Shaping a minibinder against an ester cyclase

The target is an ester cyclase from the Terrabacteria group, possibly a single domain of the protein: MPDTELERNKAVVRRMVDEVLNEGRLDAIDELYAPALAAGARRWIAPFRASFPDMHMDVVDLIAEGDKVVGRFTCSGTHLGEWLRDAPTGRRFEKVDEVYIFRLRAGRIIHAWGIEDTLGRLEQLGLR

The starting design is a 71-residue minibinder: MSAIEKARKKQEEFAEQAEKGLLDNFGIKVNGMEVYEDFKEVEKEVKDKNSEEFIELRDLIDELLRKYLLR

Computed backbone of the complex, before any changes:
Amino acid sequence: MPDTELERNKAVVRRMVDEVLNEGRLDAIDELYAPALAAGARRWIAPFRASFPDMHMDVVDLIAEGDKVVGRFTCSGTHLGEWLRDAPTGRRFEKVDEVYIFRLRAGRIIHAWGIEDTLGRLEQLGLR
Amino acid sequence: MSAIEKARKKQEEFAEQAEKGLLDNFGIKVNGMEVYEDFKEVEKEVKDKNSEEFIELRDLIDELLRKYLLR
Repeated sequence: MPDTELERNKAVVRRMVDEVLNEGRLDAIDELYAPALAAGARRWIAPFRASFPDMHMDVVDLIAEGDKVVGRFTCSGTHLGEWLRDAPTGRRFEKVDEVYIFRLRAGRIIHAWGIEDTLGRLEQLGLR
Repeated sequence: MSAIEKARKKQEEFAEQAEKGLLDNFGIKVNGMEVYEDFKEVEKEVKDKNSEEFIELRDLIDELLRKYLLR
């Protein structure tokens, strides 16, 4: 099977989901993100994993074009630590929708944009 | 400059950049988390959480959460 740039870029995003988000391998951030973004990515991801240690992201769709990968994901987890200012509820959220658009260069993420159904997550946790 | 004043300055710089459209969506998340994390360190060390300057900072951070991080 040919190894195209589009397939390589999708594989990078899939590794980020599997290794960083689902398995908690935060050191993989340095492999998958450009150096300029790595600290920021860690700053967003590590606290979320601390608050939702069993978080799991499912990849629903990956679409690559040019230097971009669009991912549609669902996220589930249990609220076991303080998230921002909300004390842990012990409740689960299931299949909260997320969409991200990543840009990649030389096999590394150099930019991201995304939307998450934060209201839906808060409602499931009983925080809304 | 006190720890509270430093944290407030970071919040003000972040808010200005966000309002001027100088940060994209990811930049808002990352820089906003940095401001929030700095506040959490200040909160851990501050003895008098009833001072006006601390309460004002806390209220600004609550707005940051609502407006930028919990959207």

The site on the target includes a helical stretch bearing Leu37, Gly40, Ala41, Arg43, Trp44 and Pro47, strands bearing Tyr100 and His111 through Glu116, and a loop from Glu82 to Arg85. The binder's second helix runs across all three, while its third helix meets the loop. All structures and binding effects here are computed, and would need experiments to confirm them.

The first variant combines Asp24Glu and Phe39Leu, and the binding prediction is a large loss against the starting design. The binder's Asp24 hydrogen bonds to and rests against the target's His111, while Phe39 only grazes the target's Arg85. With a longer acid and a smaller hydrophobic side chain, no reliable complex emerges. Either could be responsible, and neither is kept.

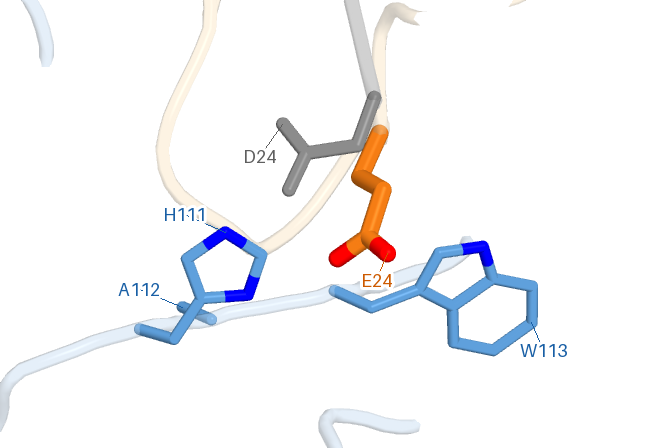
Asp24Glu overlaid on the earlier pose near His111, Ala112 and Trp113, with the old side chain gray, the new one orange and target residues blue. Throughout, dashed lines are the polar contacts of just the one model drawn; the text goes by what most predictions agree on, which may be fewer bonds.

Following Glu37His, the complex is predicted to show impaired binding. Glu37 forms a salt bridge with the target's Arg43, whereas histidine leans on the target's Pro47, and the binder's Met33 picks up contact with the target's Trp83. The added packing apparently does not repay the lost charge pair, so the starting design remains the running best.

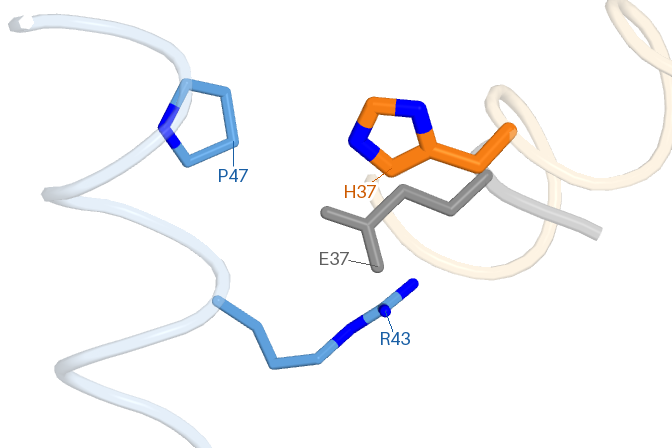
Glu37His with the target's Arg43 and Pro47.

With Lys29Arg and Leu65His, the binder is expected to bind far less readily. Lys29 lies against the target's Trp44, hydrogen bonds to Tyr100 and pairs with Glu116, while Leu65 packs against the target's Leu84 and Arg85. Arginine keeps the charge but has a broader tip, and histidine is more polar than leucine. Either might disturb the fit. The variant has no dependable placement on the target and is dropped.

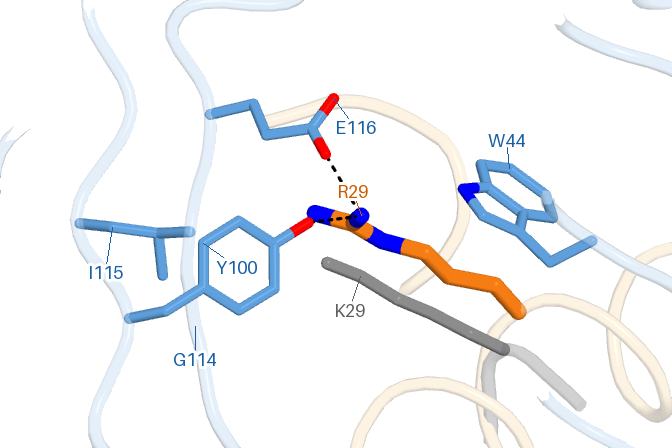
Lys29Arg with the target's Trp44, Tyr100 and Glu116.

The predicted result for Val30Ser with Arg71Gln is a gain. Serine sits against the target's Gly40, as valine does. Arg71 only brushes the target's Thr118, whereas Gln71 makes a backbone hydrogen bond to it. Elsewhere, the binder's Met33 reaches the target's Trp83, and Tyr36 moves its hydrogen bond from the backbone of the target's Leu84 to Glu82. Phe26 loses the target's Ala112, and the Glu37 salt bridge goes too, so that bridge is dispensable here. Neither substitution can take sole credit, and both enter the running best.

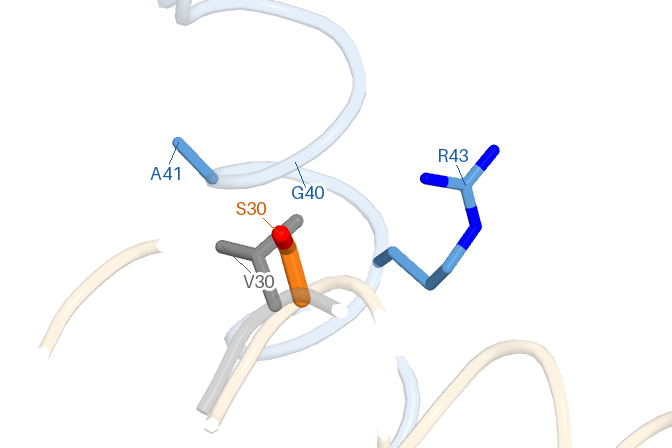
Val30Ser with the target's Gly40, Ala41 and Arg43.

After Leu69Gly, modelled binding is weaker. Leu69, on the third helix, covers the target's Leu84. Glycine makes no lasting contact, and the binder adopts a different pose. Removing a hydrophobic partner probably costs packing, and glycine may also loosen the helix. Leucine stays.

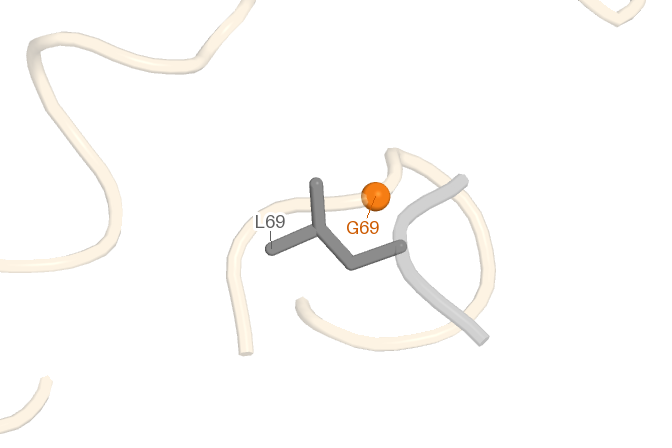
Leu69Gly, with the old binder overlaid on the new pose and no target residue close enough to draw.

Carrying Asn25Gln, the binder is predicted to engage the target much less readily. Asn25 rests on the target's Trp113 and hydrogen bonds to the backbone of Gly114. Glutamine offers the same amide one carbon farther out, but yields no trustworthy pose. Backbone partners have little freedom to move, so exact reach probably matters. The running best keeps asparagine.

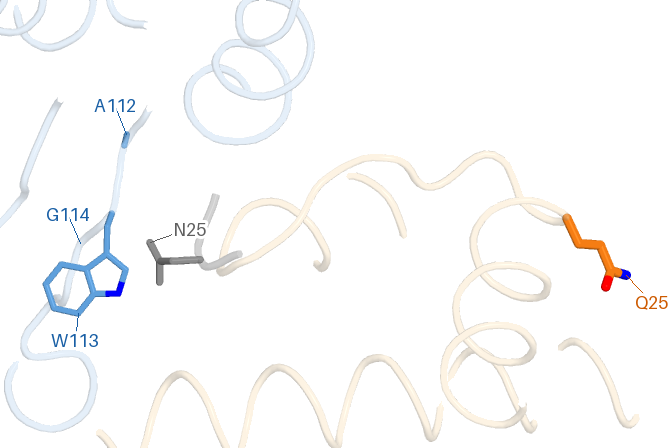
Asn25Gln overlaid on the earlier pose near the target's Ala112, Trp113 and Gly114.

For Phe26Arg, the computed outcome is a large loss. The ring of Phe26 lies on the target's Leu37, Gly40 and Ala41, a nonpolar patch with little to offer a charged group. With arginine, the binder cannot be placed with confidence, plausibly because a flexible cation replaces a flat hydrophobic surface. The substitution is discarded.

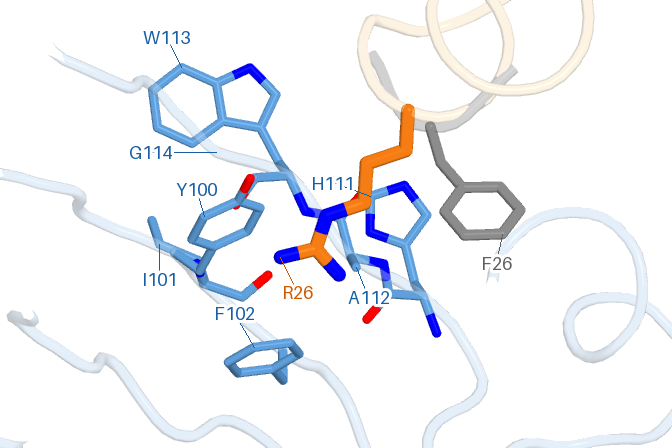
Phe26Arg overlaid on the earlier pose near the target's Tyr100, Phe102, His111 and Ala112.

Following Ser30Tyr, the modelled complex shows impaired binding. Serine packs against the target's Gly40, and tyrosine extends to Ala41 and Trp44 as well. Meanwhile, the binder's Phe26 loses Gly40 and Ala41 and regains Ala112. The new ring seems to crowd its neighbor off that patch, a reminder that a residue can gain contacts at the design's expense. Serine is retained.

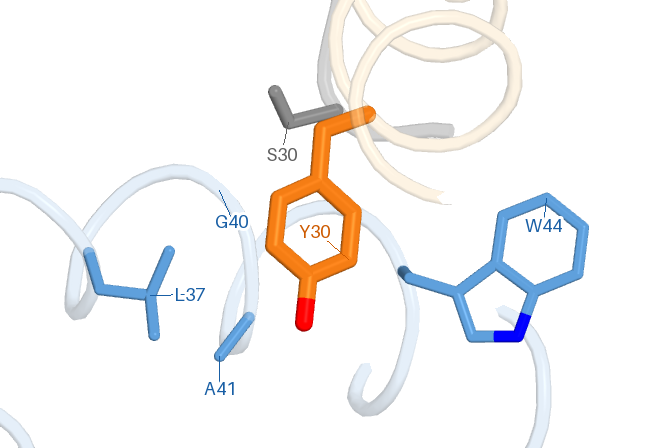
Ser30Tyr with the target's Leu37, Gly40, Ala41 and Trp44.

With Ile61Leu, the binder is expected to bind far less readily. Ile61, on the third helix, has no persistent contact with the target, yet its isomer leaves the pose uncertain. The contacts do not explain this, though altered packing within the binder is possible. The running best is unchanged.

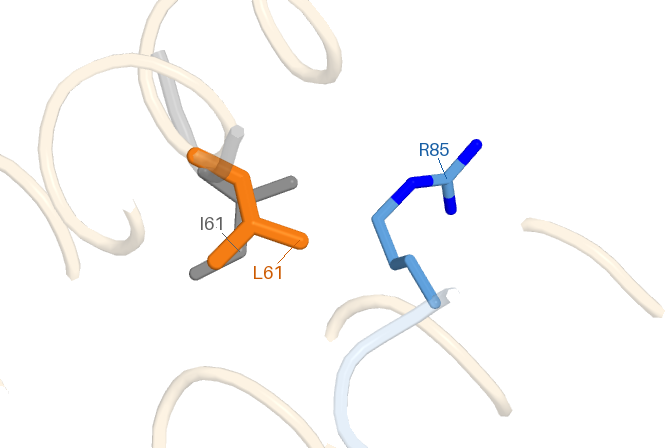
Ile61Leu overlaid on the earlier pose near the target's Arg85.

The prediction for Phe26Leu with Lys29Phe is a large loss. Leucine is hydrophobic but lacks the flat ring that covers the target's Leu37, Gly40 and Ala41. Phenylalanine at 29 might pack against the target's Trp44, but cannot reproduce lysine's bonds to Tyr100 and Glu116. No convincing complex forms, the blame cannot be divided, and both are set aside.

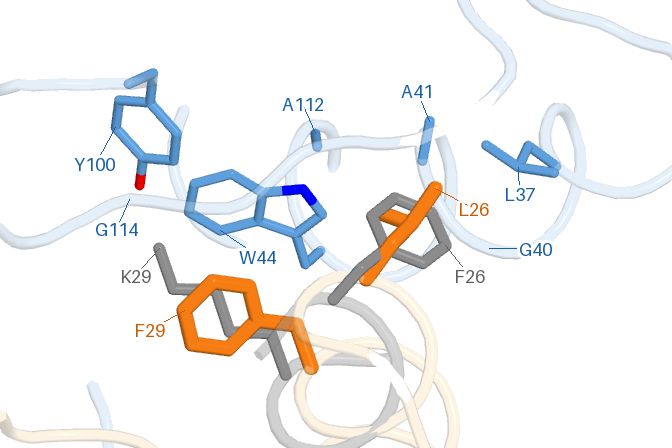
Phe26Leu and Lys29Phe with the target's Leu37, Ala41, Trp44 and Tyr100.

After Asp62Thr and Leu65Ile, predicted binding is severely impaired. Asp62 lies against the target's Arg85 and forms a salt bridge with it, while Leu65 packs against Leu84 and Arg85. Threonine removes the charge, and both new residues branch close to the helix backbone. The pose becomes unreliable, and this variant alone cannot say which change matters. The pair is not kept.

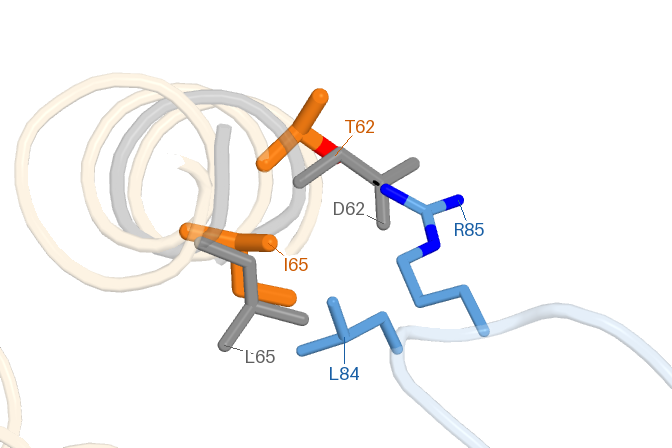
Asp62Thr and Leu65Ile with the target's Leu84 and Arg85.

Given Leu65Ile alone, the binder is predicted to bind more readily. Isoleucine keeps leucine's contacts with the target's Leu84 and Arg85. Farther away, the binder's Lys29 gains a hydrogen bond to the backbone of the target's Gly114, and Glu34 pairs with the target's Arg43, suggesting a subtle reseating. This also points to Asp62Thr as the problem in the previous variant, probably through the lost salt bridge. Ile65 joins the running best.

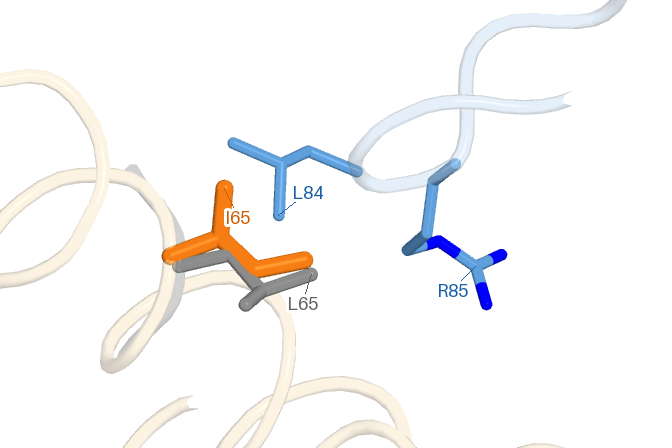
Leu65Ile with the target's Leu84 and Arg85.

The computed outcome for Glu41Lys is a gain. Neither side chain at this second-helix position holds a contact with the target, so the interface gives no direct explanation. Reversing a charge could ease repulsion within an acid-rich stretch of the binder, but that is conjecture. Lys41 is carried forward.

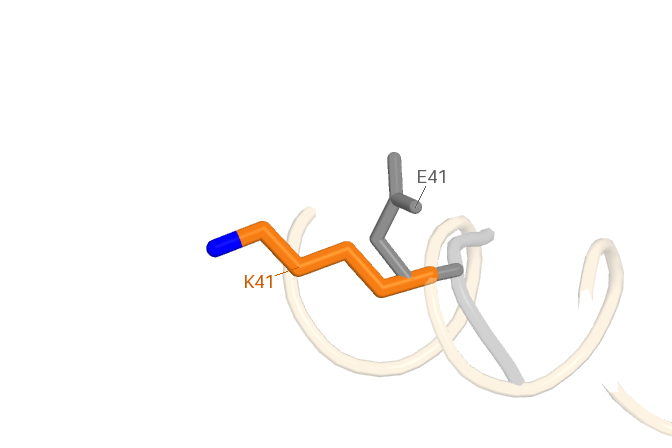
Glu41Lys, with no target residue close enough to draw.

Following Asn31Asp, the complex is expected to show weaker binding. Asn31 just skims the target's Arg43. An acid might seem a natural partner for that arginine, but aspartate makes no sustained contact with it or any other target residue. So small a contact change hardly explains the loss. Asparagine stays.

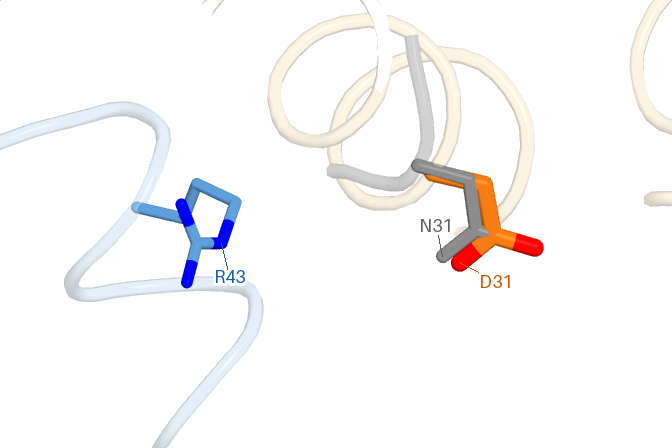
Asn31Asp with the target's Arg43.

With Leu22Lys, the modelled binder binds more readily. Neither residue at this loop position stays in touch with the target. Elsewhere, the binder's Arg58 stops packing against the target's Arg85, which might ease repulsion, although the two positive charges remain close and the link is uncertain. Lys22 enters the running best.

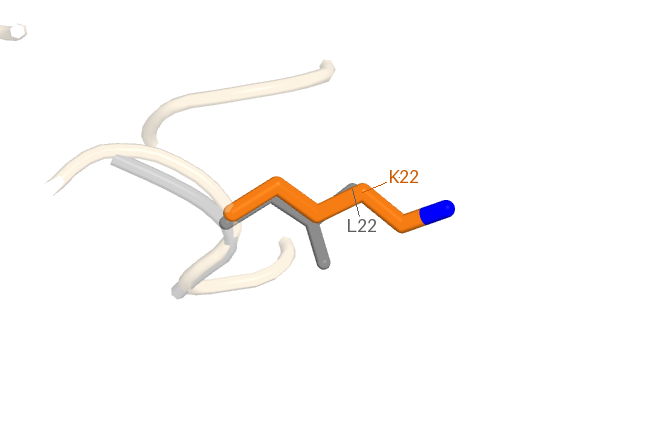
Leu22Lys, with no target residue close enough to draw.

The binding prediction for Ser30Gln is a large loss. In the running best, Ser30 sits on the target's Gly40 and makes a backbone hydrogen bond to Arg43. Glutamine keeps the packing but loses that bond, perhaps because a longer side chain shifts the helix. Bulk cannot be the whole story, since the larger tyrosine does less harm in its own comparison. Serine is kept.

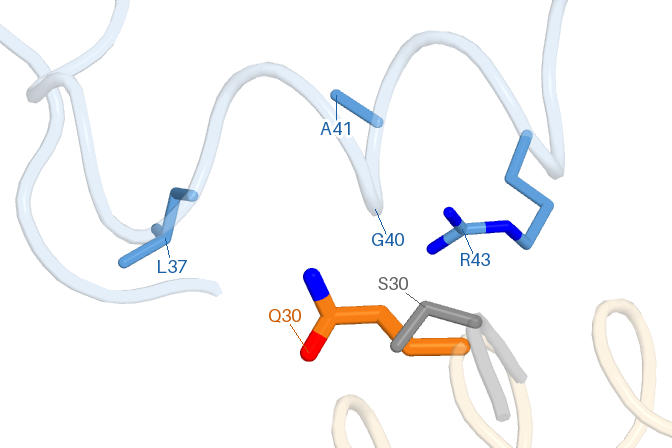
Ser30Gln with the target's Leu37, Gly40, Ala41 and Arg43.

The best design overall carries Leu22Lys, Val30Ser, Glu41Lys, Leu65Ile and Arg71Gln. It is predicted to bind far better than the starting design, with a confidently modelled interface.

Its sequence is: MSAIEKARKKQEEFAEQAEKGKLDNFGIKSNGMEVYEDFKKVEKEVKDKNSEEFIELRDLIDELIRKYLLQ

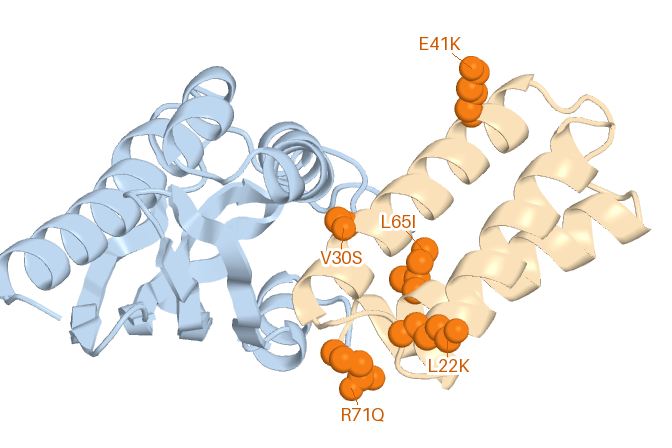
The final complex, with the target pale blue, the binder pale orange and side chains that differ from the start shown as orange spheres.

Along the binder's second helix, the predictions favor a short amide at 25 for the backbone of the target's Gly114, an aromatic ring at 26 over Leu37, Gly40 and Ala41, and a small residue at 30 against Gly40. Lysine at 29 suits the target's Trp44, Tyr100 and Glu116, though it is only ever replaced alongside another substitution. Met33 and Tyr36, never varied, extend the interface toward the target's loop.

At that loop, the predictions favor hydrophobic side chains around the target's Leu84, supplied by the binder's Ile65, Leu69 and Leu70, and complementary charges beside them: Asp62 and Glu43 for the target's Arg85, and Lys40 for its Glu82. Away from the interface, they prefer lysine at 22 and 41. They argue against lengthening 25, charging 26, enlarging 30, adding an acid at 31, removing the acid at 62 or stripping the side chain from 69, and against assuming that a position without target contacts, such as 61, is free to change.